The target is an archaeal cysteine methyltransferase, or possibly one domain of it, with this sequence: MSANKKQKVKEKVYFFLKKIPKGKVTTYKAIANACNISPRQVGKILSENPYYNVPCHRVVRSDGNVGGFTWEEKQNQKKKITLLKKEGVNIKGKKILNFKQVFLYP

The binder is an antibody Fv, which starts as: VH: DVQLVESGGGLVQPGGSLRLSCTVSGISVSSANFTWVRQAPGKGLEYIGYIFSTGSTYYADSVKGRFTISKDTSKNTVYLQMNSLRAEDTAVYYCARARPNAVGFSLWGQGTLVTVSS VL: DIQMTQSPSTLSASVGDRVTITCQSSQNFTQPLQVSWYQQKPGKAPKLLIYWADELESGVPSRFSGSGSGTEFTLTISSLQPDDFATYYCAGGYSVSNVTFGQGTKLEIK

Predicted structure:
């Protein structure tokens, strides 16, 4: 994949993620399907997100587990949970309650 | 114990070049994000740019095209290559570890002074 | 281009005082991720105090707190200590290529 094509895919991921509002989440798999890439590629793209107004913390696992970023330690997962709770997402432990109600396709 | 140590500062003439090093210990430069910030004598902080753990780089408009951030994983070092230096580039240059996905520079080196003067 | 304007430029206070420093952004920040606060003592590197507008960095005394949203952000020291003599900076931005520090607030302890 050329450098220009890789950059276009990255911007597509960020574009879709910008649309996920406070109190809602999406998944690595949903973004991956929308961008025709793997969930692992989504994780890498999010790990190098240059935009602070792109809510990478709103991307979670398909099973409703908050998960983490591929490049983050366990300490960073705790802070991801903190951000989601501040936005009104109900979480017990590492799991989103009523996941079906807060999940959005990009 | 994570530590950042800048080196390579000194006196350089206008139009000259200089490379700064940020030697990292306690973590791999391939597992963390880093930034460069400068401070002119008696002035405030000025953001320069950013390097992701993956090697992707971004720059402030004031230095874009003149400065390049890179890293060498074998030496566990982040570099700032400064070209076409001007008097207004005179500053203490800091490297810092950056939190992912947020404005947050959590750990700083001691800084290295760059003086651009004829 | 985001401007971060701090007030006051200089602040004198006594030990035990409650101190508030304000940072105004030229544009509305939609997320807490976009703002942080730093302390810098003469001859030393800056130290992160607050990130995400209101989250205390590990190891920072609990007398420090952050608040704010939109265009106005505040750093508060609830009971000023002698060790708090320093210059304070806010920082904000939309991207890693567009981060701006405020001009600084020098806190002088009487």
């Amino acid at each position: 994949m050329s450098a220009n094509k890789k950059q276009k895919v990255k911007e597509k991921v960020y574009f879709f993620l910008k649309k996920i509002p406070k109190g809602k989440v999406t998944t690595y798999k949903a973004i991956a399907n929308a961008c025709n890439i793997s969930p692992r590629q989504v994780g890498k793209i999010l790990s190098e997100n240059p935009y602070y107004n792109v809510p990478c913390h709103r991307v979670v696992r398909s099973d409703g587990n908050v998960g983490g970023f591929t490049w983050e330690e366990k300490q960073n997962q705790k802070k991801k949970i903190t951000l989601l709770k501040k936005e009104g997402v109900n979480i017990k432990g590492k799991k989103i309650l009523n996941f079906k109600q807060v999940f959005l396709y990009p | 114990d994570v530590q950042l140590v800048e080196s390579g500062g000194g006196l350089v003439q206008p139009g000259g070049s200089l490379r700064l090093s940020c030697t990292v210990s306690g973590i791999s430069v391939s597992s963390a994000n880093f930034t460069w910030v400068r401070q002119a004598p008696g002035k405030g902080l000025e953001y320069i740019g950013y390097i992701f753990s993956t090697g992707s780089t971004y720059y402030a408009d004031s230095v874009k095209g003149r400065f390049t951030i890179s890293k060498d994983t074998s030496k566990n070092t982040v570099y700032l290559q400064m070209n076409s230096l001007r008097a207004e580039d005179t500053a203490v240059y800091y490297c810092a570890r950056a939190r992912p996905n947020a404005v947050g520079f959590s750990l700083w080196g001691q800084g290295t002074l760059v003086t651009v003067s004829s | 281009d985001i401007q971060m304007t701090q007030s006051p430029s200089t602040l004198s206070a006594s030990v035990g005082d409650r101190v508030t420093i304000t940072c105004q952004s030229s544009q509305n920040f939609t997320q807490p991720l976009q703002v942080s606060w730093y302390q810098q003592k003469p001859g030393k590197a800056p130290k992160l105090l607050i990130y995400w507008a209101d989250e205390l960095e590990s190891g920072v005394p609990s007398r420090f707190s952050g608040s704010g949203s939109g265009t106005e952000f505040t750093l508060t020291i609830s009971s000023l200590q002698p060790d708090d003599f320093a210059t304070y900076y806010c920082a904000g931005g939309y991207s890693v290529s567009n981060v701006t520090f405020g001009q600084g607030t020098k806190l002088e302890i009487k």

The site spans target residues L46 to R58, the loop from F69 to E73, and a helix bearing K79, L83 and K86. Binder residues carry H: or L: for the heavy or light chain, target residues have no prefix, and numbering is sequential along each chain. All structures and outcomes here are computed, and none has been measured. Each variant is built on, and compared with, the best design so far.

H:F52R is expected to reduce affinity sharply. The CDR-H2 phenylalanine lies against S47, E48, N49 and P50, whereas the arginine cannot be placed with confidence. Although E48 offers an opposite charge, this stretch probably suits a flat, nonpolar ring better than a flexible cation.

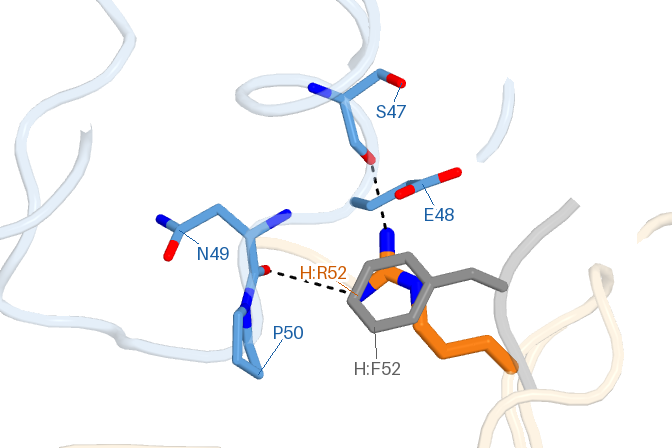
H:F52R beside S47, E48, N49 and P50, with the old side chain gray, the new one orange and target residues blue. Here and below, any dashes link polar atoms that lie close in one sampled model; some don't hold up in repeat predictions, and the text doesn't count them.

H:R99F makes the modelled interaction stronger and is carried forward. This CDR-H3 arginine has no stable partner, while phenylalanine rests against K79. Elsewhere, H:N101 gains a hydrogen bond to the V54 backbone and L:E57 a salt bridge with K79. Replacing a positive charge near a lysine with a packing surface plausibly explains the gain.

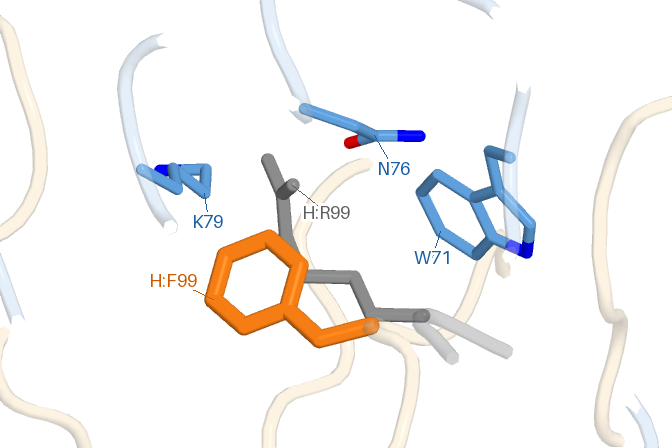
H:R99F with target residues W71, N76 and K79.

H:N101R+L:L33Y is a better predicted binder, and both mutations are kept. In CDR-H3, asparagine hydrogen-bonds to the V54 backbone and touches C56; arginine extends along N49, C56 and F69 to bond with the T70 backbone. In CDR-L1, a leucine that by now lacks steady contact becomes a tyrosine that meets Y52, H57 and L83 and hydrogen-bonds to H57. The pose shifts, adding heavy-chain packing on W71, E72 and E73 but breaking the bonds from H:T54 and H:S56 to E48. Both new side chains combine reach with a polar tip, though their shares of the gain cannot be separated.

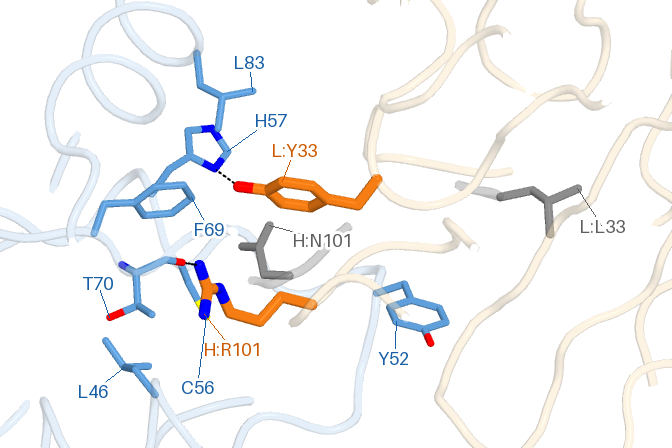
H:N101R+L:L33Y among L46, Y52, C56, H57, F69, T70 and L83.

With H:R101K+L:Q34R, the modelled interaction gets much weaker. Lysine still touches C56 and F69 but loses N49 and the T70 backbone bond, suggesting that charge alone cannot replace arginine's longer reach and guanidinium group. In CDR-L1, the new arginine keeps glutamine's contact with Y52 but not with N53, so either mutation may be responsible.

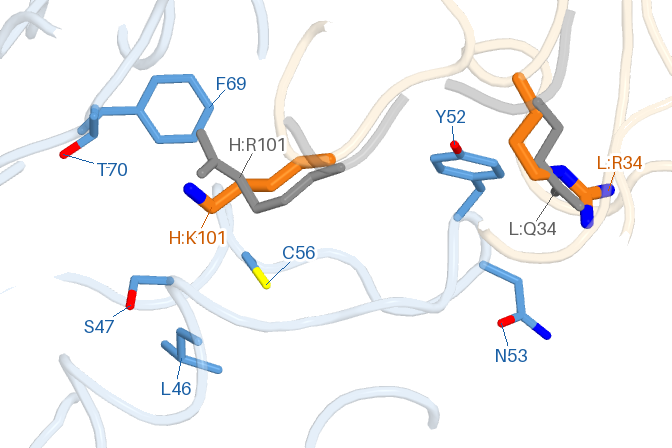
H:R101K+L:Q34R with L46, S47, Y52, N53, C56, F69 and T70.

L:Y51D+L:D54Y is a far poorer predicted binder. The framework tyrosine packs against W71 and hydrogen-bonds to K79; aspartate forms a salt bridge with K79 but leaves W71. In CDR-L2, the reverse swap trades a salt bridge with K86 for a hydrogen bond and packing. CDR-L1 contacts also suffer. The likely reading is that the ring and the acid each fit better where they began.

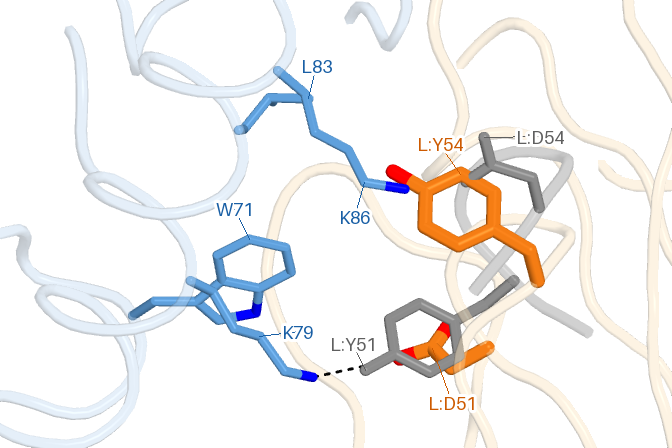
L:Y51D+L:D54Y near W71, K79, L83 and K86.

H:A32Y+L:Y94I leaves predicted affinity about the same and is not kept. The CDR-H1 tyrosine touches E73 just as alanine does, while H:R97 loses its salt bridge there. In CDR-L3, isoleucine gives up the contact with N53 but retains the hydrogen bond to Y52, which joins two backbones and needs no particular side chain.

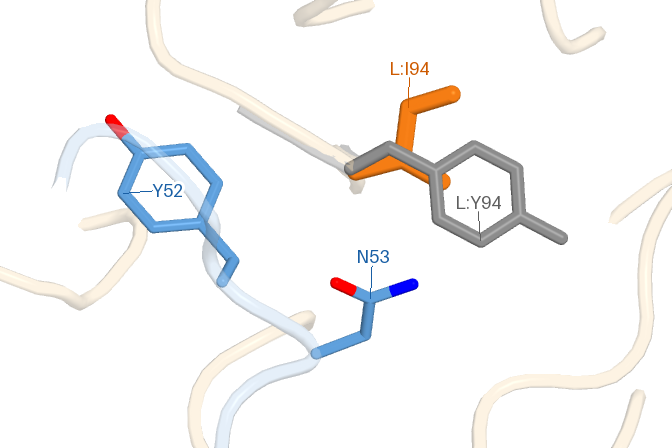
L:Y94I beside Y52 and N53.

H:Y50V makes little predicted difference. The CDR-H2 tyrosine only grazes Y52, and valine has no lasting target contact. H:F52 slips off P50 while L:V99 gains Y52. A ring this marginal apparently contributes little, and the best design so far is unchanged.

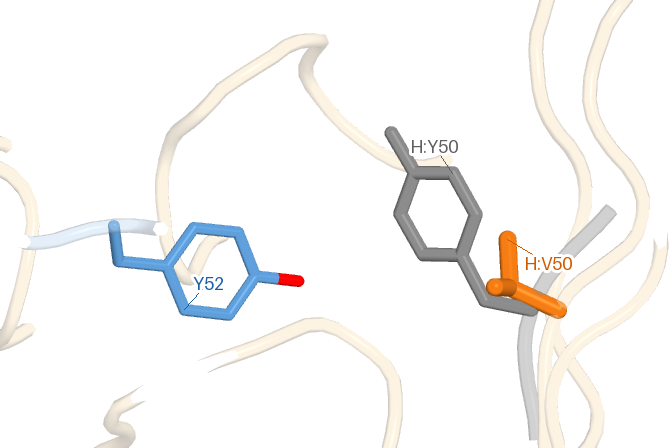
H:Y50V with the target's Y52.

H:S106D+L:L33 position change L:Y33T is expected to hurt badly. Threonine bonds to the Y52 backbone but gives up tyrosine's packing on Y52, H57 and L83 and its bond to H57. In CDR-H3, serine brushes E72, while aspartate finds no partner, and other heavy-chain contacts with E72 and E73 disappear. Both the missing ring and an acid placed near glutamates could be costly.

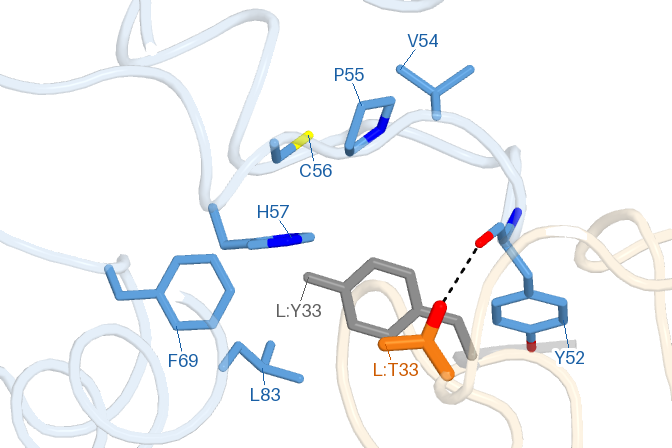
L:Y33T among Y52, V54, P55, C56, H57, F69 and L83.

For H:P100T+L:Q31N, the modelled interaction gets weaker. The CDR-H3 proline sits against W71, which threonine only skims, and the loop may also lose rigidity. In CDR-L1, glutamine covers N53 and P55 and hydrogen-bonds to R58; the shorter asparagine exchanges all this for a bond to the Y52 backbone. Each change sacrifices packing.

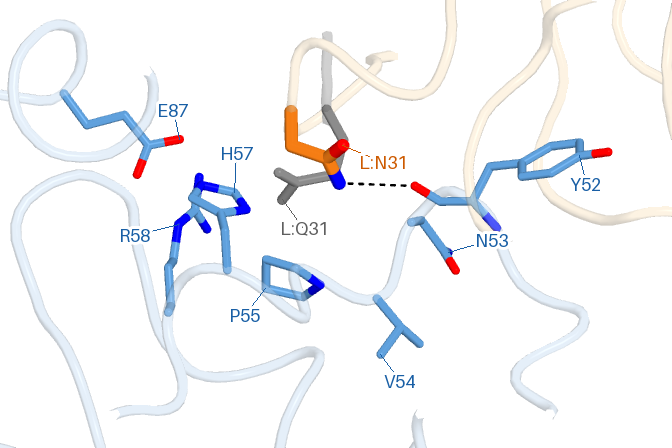
L:Q31N with Y52, N53, V54, P55, H57, R58 and E87.

H:P100M+H:A102L is expected to reduce affinity. Proline and alanine both rest on W71, but in a shifted pose methionine merely brushes N76 and leucine meets K79. H:F99 also leaves W71 and E72, and restored hydrogen bonds to E48 do not compensate. Larger side chains seem to disturb the close fit of CDR-H3.

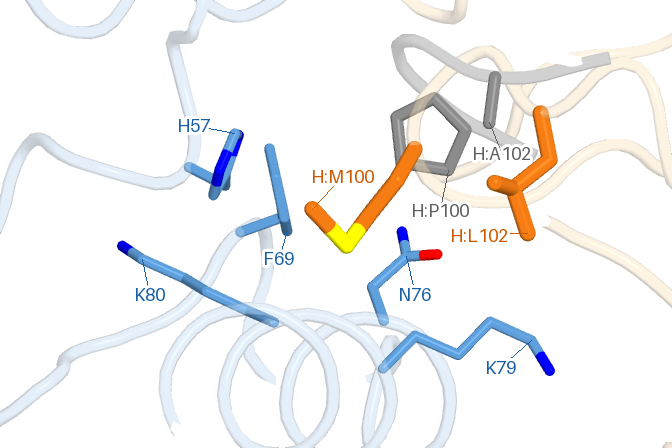
H:P100M+H:A102L near H57, F69, N76, K79 and K80, with the old binder laid onto the new pose.

L:W52K+L:Y94L gives a much poorer predicted binder. The CDR-L2 tryptophan spans F69, W71, K79 and L83. Lysine retains only W71 and K79, and brings its positive charge close to that of K79. L:L94 keeps the backbone bond to Y52 while losing N53, as isoleucine did at no evident cost, so the tryptophan's removal is the likelier cause.

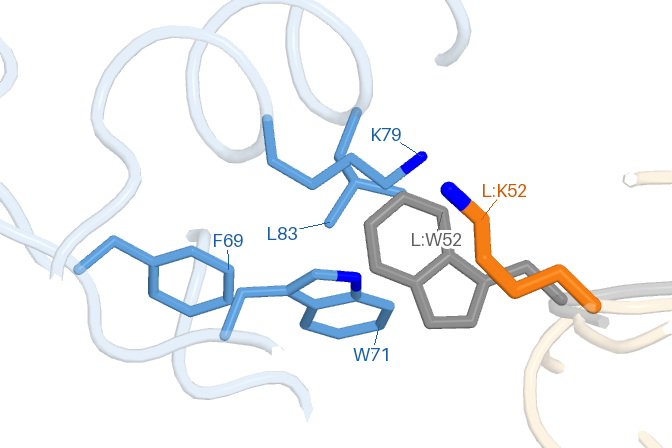
L:W52K against F69, W71, K79 and L83.

L:D54E is essentially neutral for predicted affinity, and aspartate stays. Either acid forms the salt bridge with K86, whose flexible side chain can presumably accommodate the extra methylene.

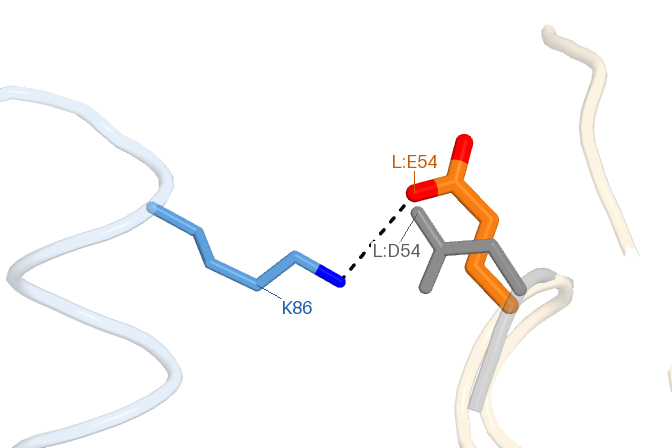
L:D54E beside K86.

L:Q31L+L:Y94L is expected to enhance affinity and becomes the best design so far. L:L31 forgoes glutamine's hydrogen bond to R58 but adds V54 to the packing on N53 and P55. L:L94 again preserves the Y52 backbone bond without touching N53, and H:R97 gains a salt bridge with E72. A better nonpolar match to V54 and P55 is a plausible explanation, although neither mutation is tested alone.

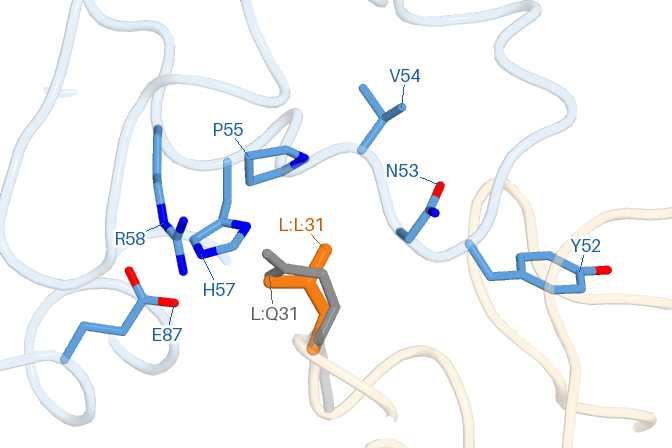
L:Q31L with Y52, N53, V54, P55, H57, R58 and E87.

With L:L94I+L:V96L, the modelled interaction hardly changes, and the pair is not adopted. These CDR-L3 positions keep their backbone bonds to Y52 and P50 respectively, and leucine covers P50 and Y52 as valine does. Similar aliphatic side chains appear interchangeable here.

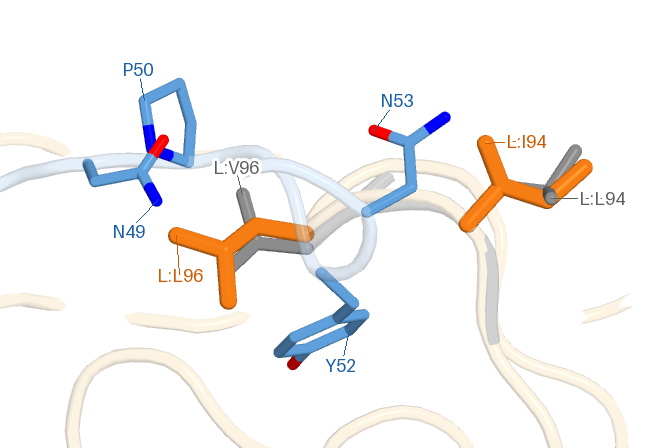
L:L94I+L:V96L near N49, P50, Y52 and N53.

H:A102L on its own is expected to hurt. Both alanine and leucine touch W71, so the contacts do not explain the loss. Together with the earlier variant containing this mutation, the result suggests that there is little room for bulk.

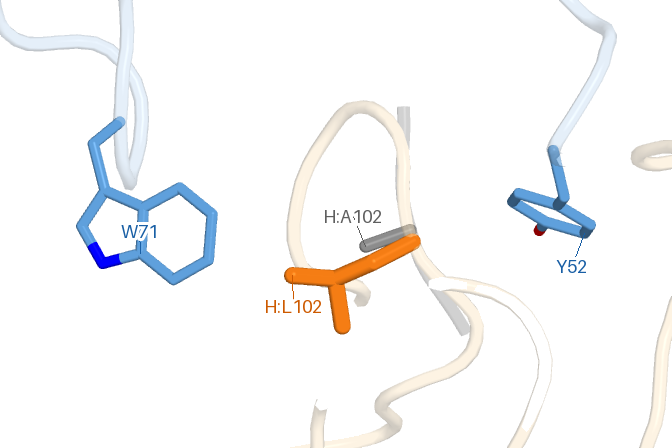
H:A102L with Y52 and W71.

H:S31L+H:V103G makes the modelled interaction far weaker. In CDR-H1, leucine packs against E73, which serine scarcely reaches, putting a nonpolar group beside a charge. In CDR-H3, glycine removes valine's contact with Y52 and may loosen the loop. Either could account for the decline.

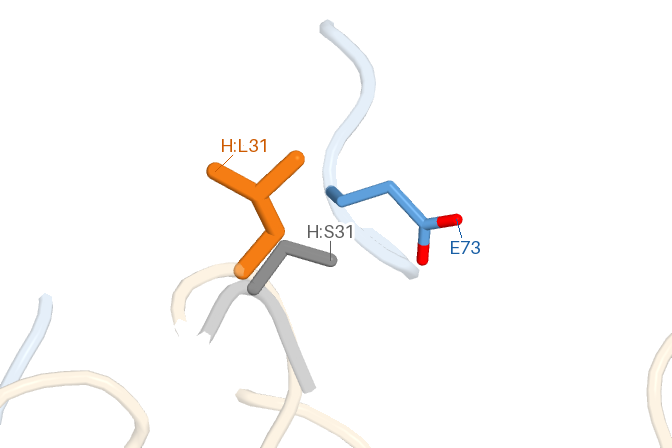
H:S31L beside E73.

The best design overall carries H:R99F+H:N101R+L:Q31L+L:L33Y+L:Y94L. It is a far better predicted binder than the starting Fv, with a confidently modelled interface, and its sequence is: VH: DVQLVESGGGLVQPGGSLRLSCTVSGISVSSANFTWVRQAPGKGLEYIGYIFSTGSTYYADSVKGRFTISKDTSKNTVYLQMNSLRAEDTAVYYCARAFPRAVGFSLWGQGTLVTVSS VL: DIQMTQSPSTLSASVGDRVTITCQSSQNFTLPYQVSWYQQKPGKAPKLLIYWADELESGVPSRFSGSGSGTEFTLTISSLQPDDFATYYCAGGLSVSNVTFGQGTKLEIK

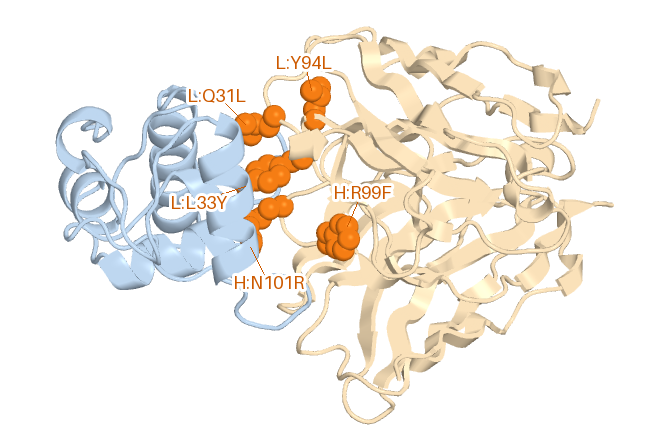
The whole final complex, with the target pale blue, the binder pale orange and side chains that differ from the start as orange spheres.

The predictions favor a binder that covers this target's aromatic and nonpolar surfaces closely. Around W71, that means H:F99, compact residues at H:P100 and H:A102, and the rings of L:Y51 and L:W52, the latter also reaching F69 and L83. The stretch from E48 to P55 suits an aromatic at H:F52 and aliphatic side chains at H:V103 and L:L31. CDR-L3 holds P50 and Y52 largely through its backbone, leaving some freedom at L:L94 and L:V96.

Among polar contacts, the models favor H:R101 reaching the T70 backbone, L:Y33 bonding to H57, and an acid of either length at L:D54 facing K86. They disfavor replacing well-packed rings with charged or small residues, enlarging H:A102, and placing positive charge beside K79. Since several of these preferences come from paired mutations, they remain inferences, but repeatedly a new hydrogen bond or salt bridge fails to make up for lost packing in the predicted complex.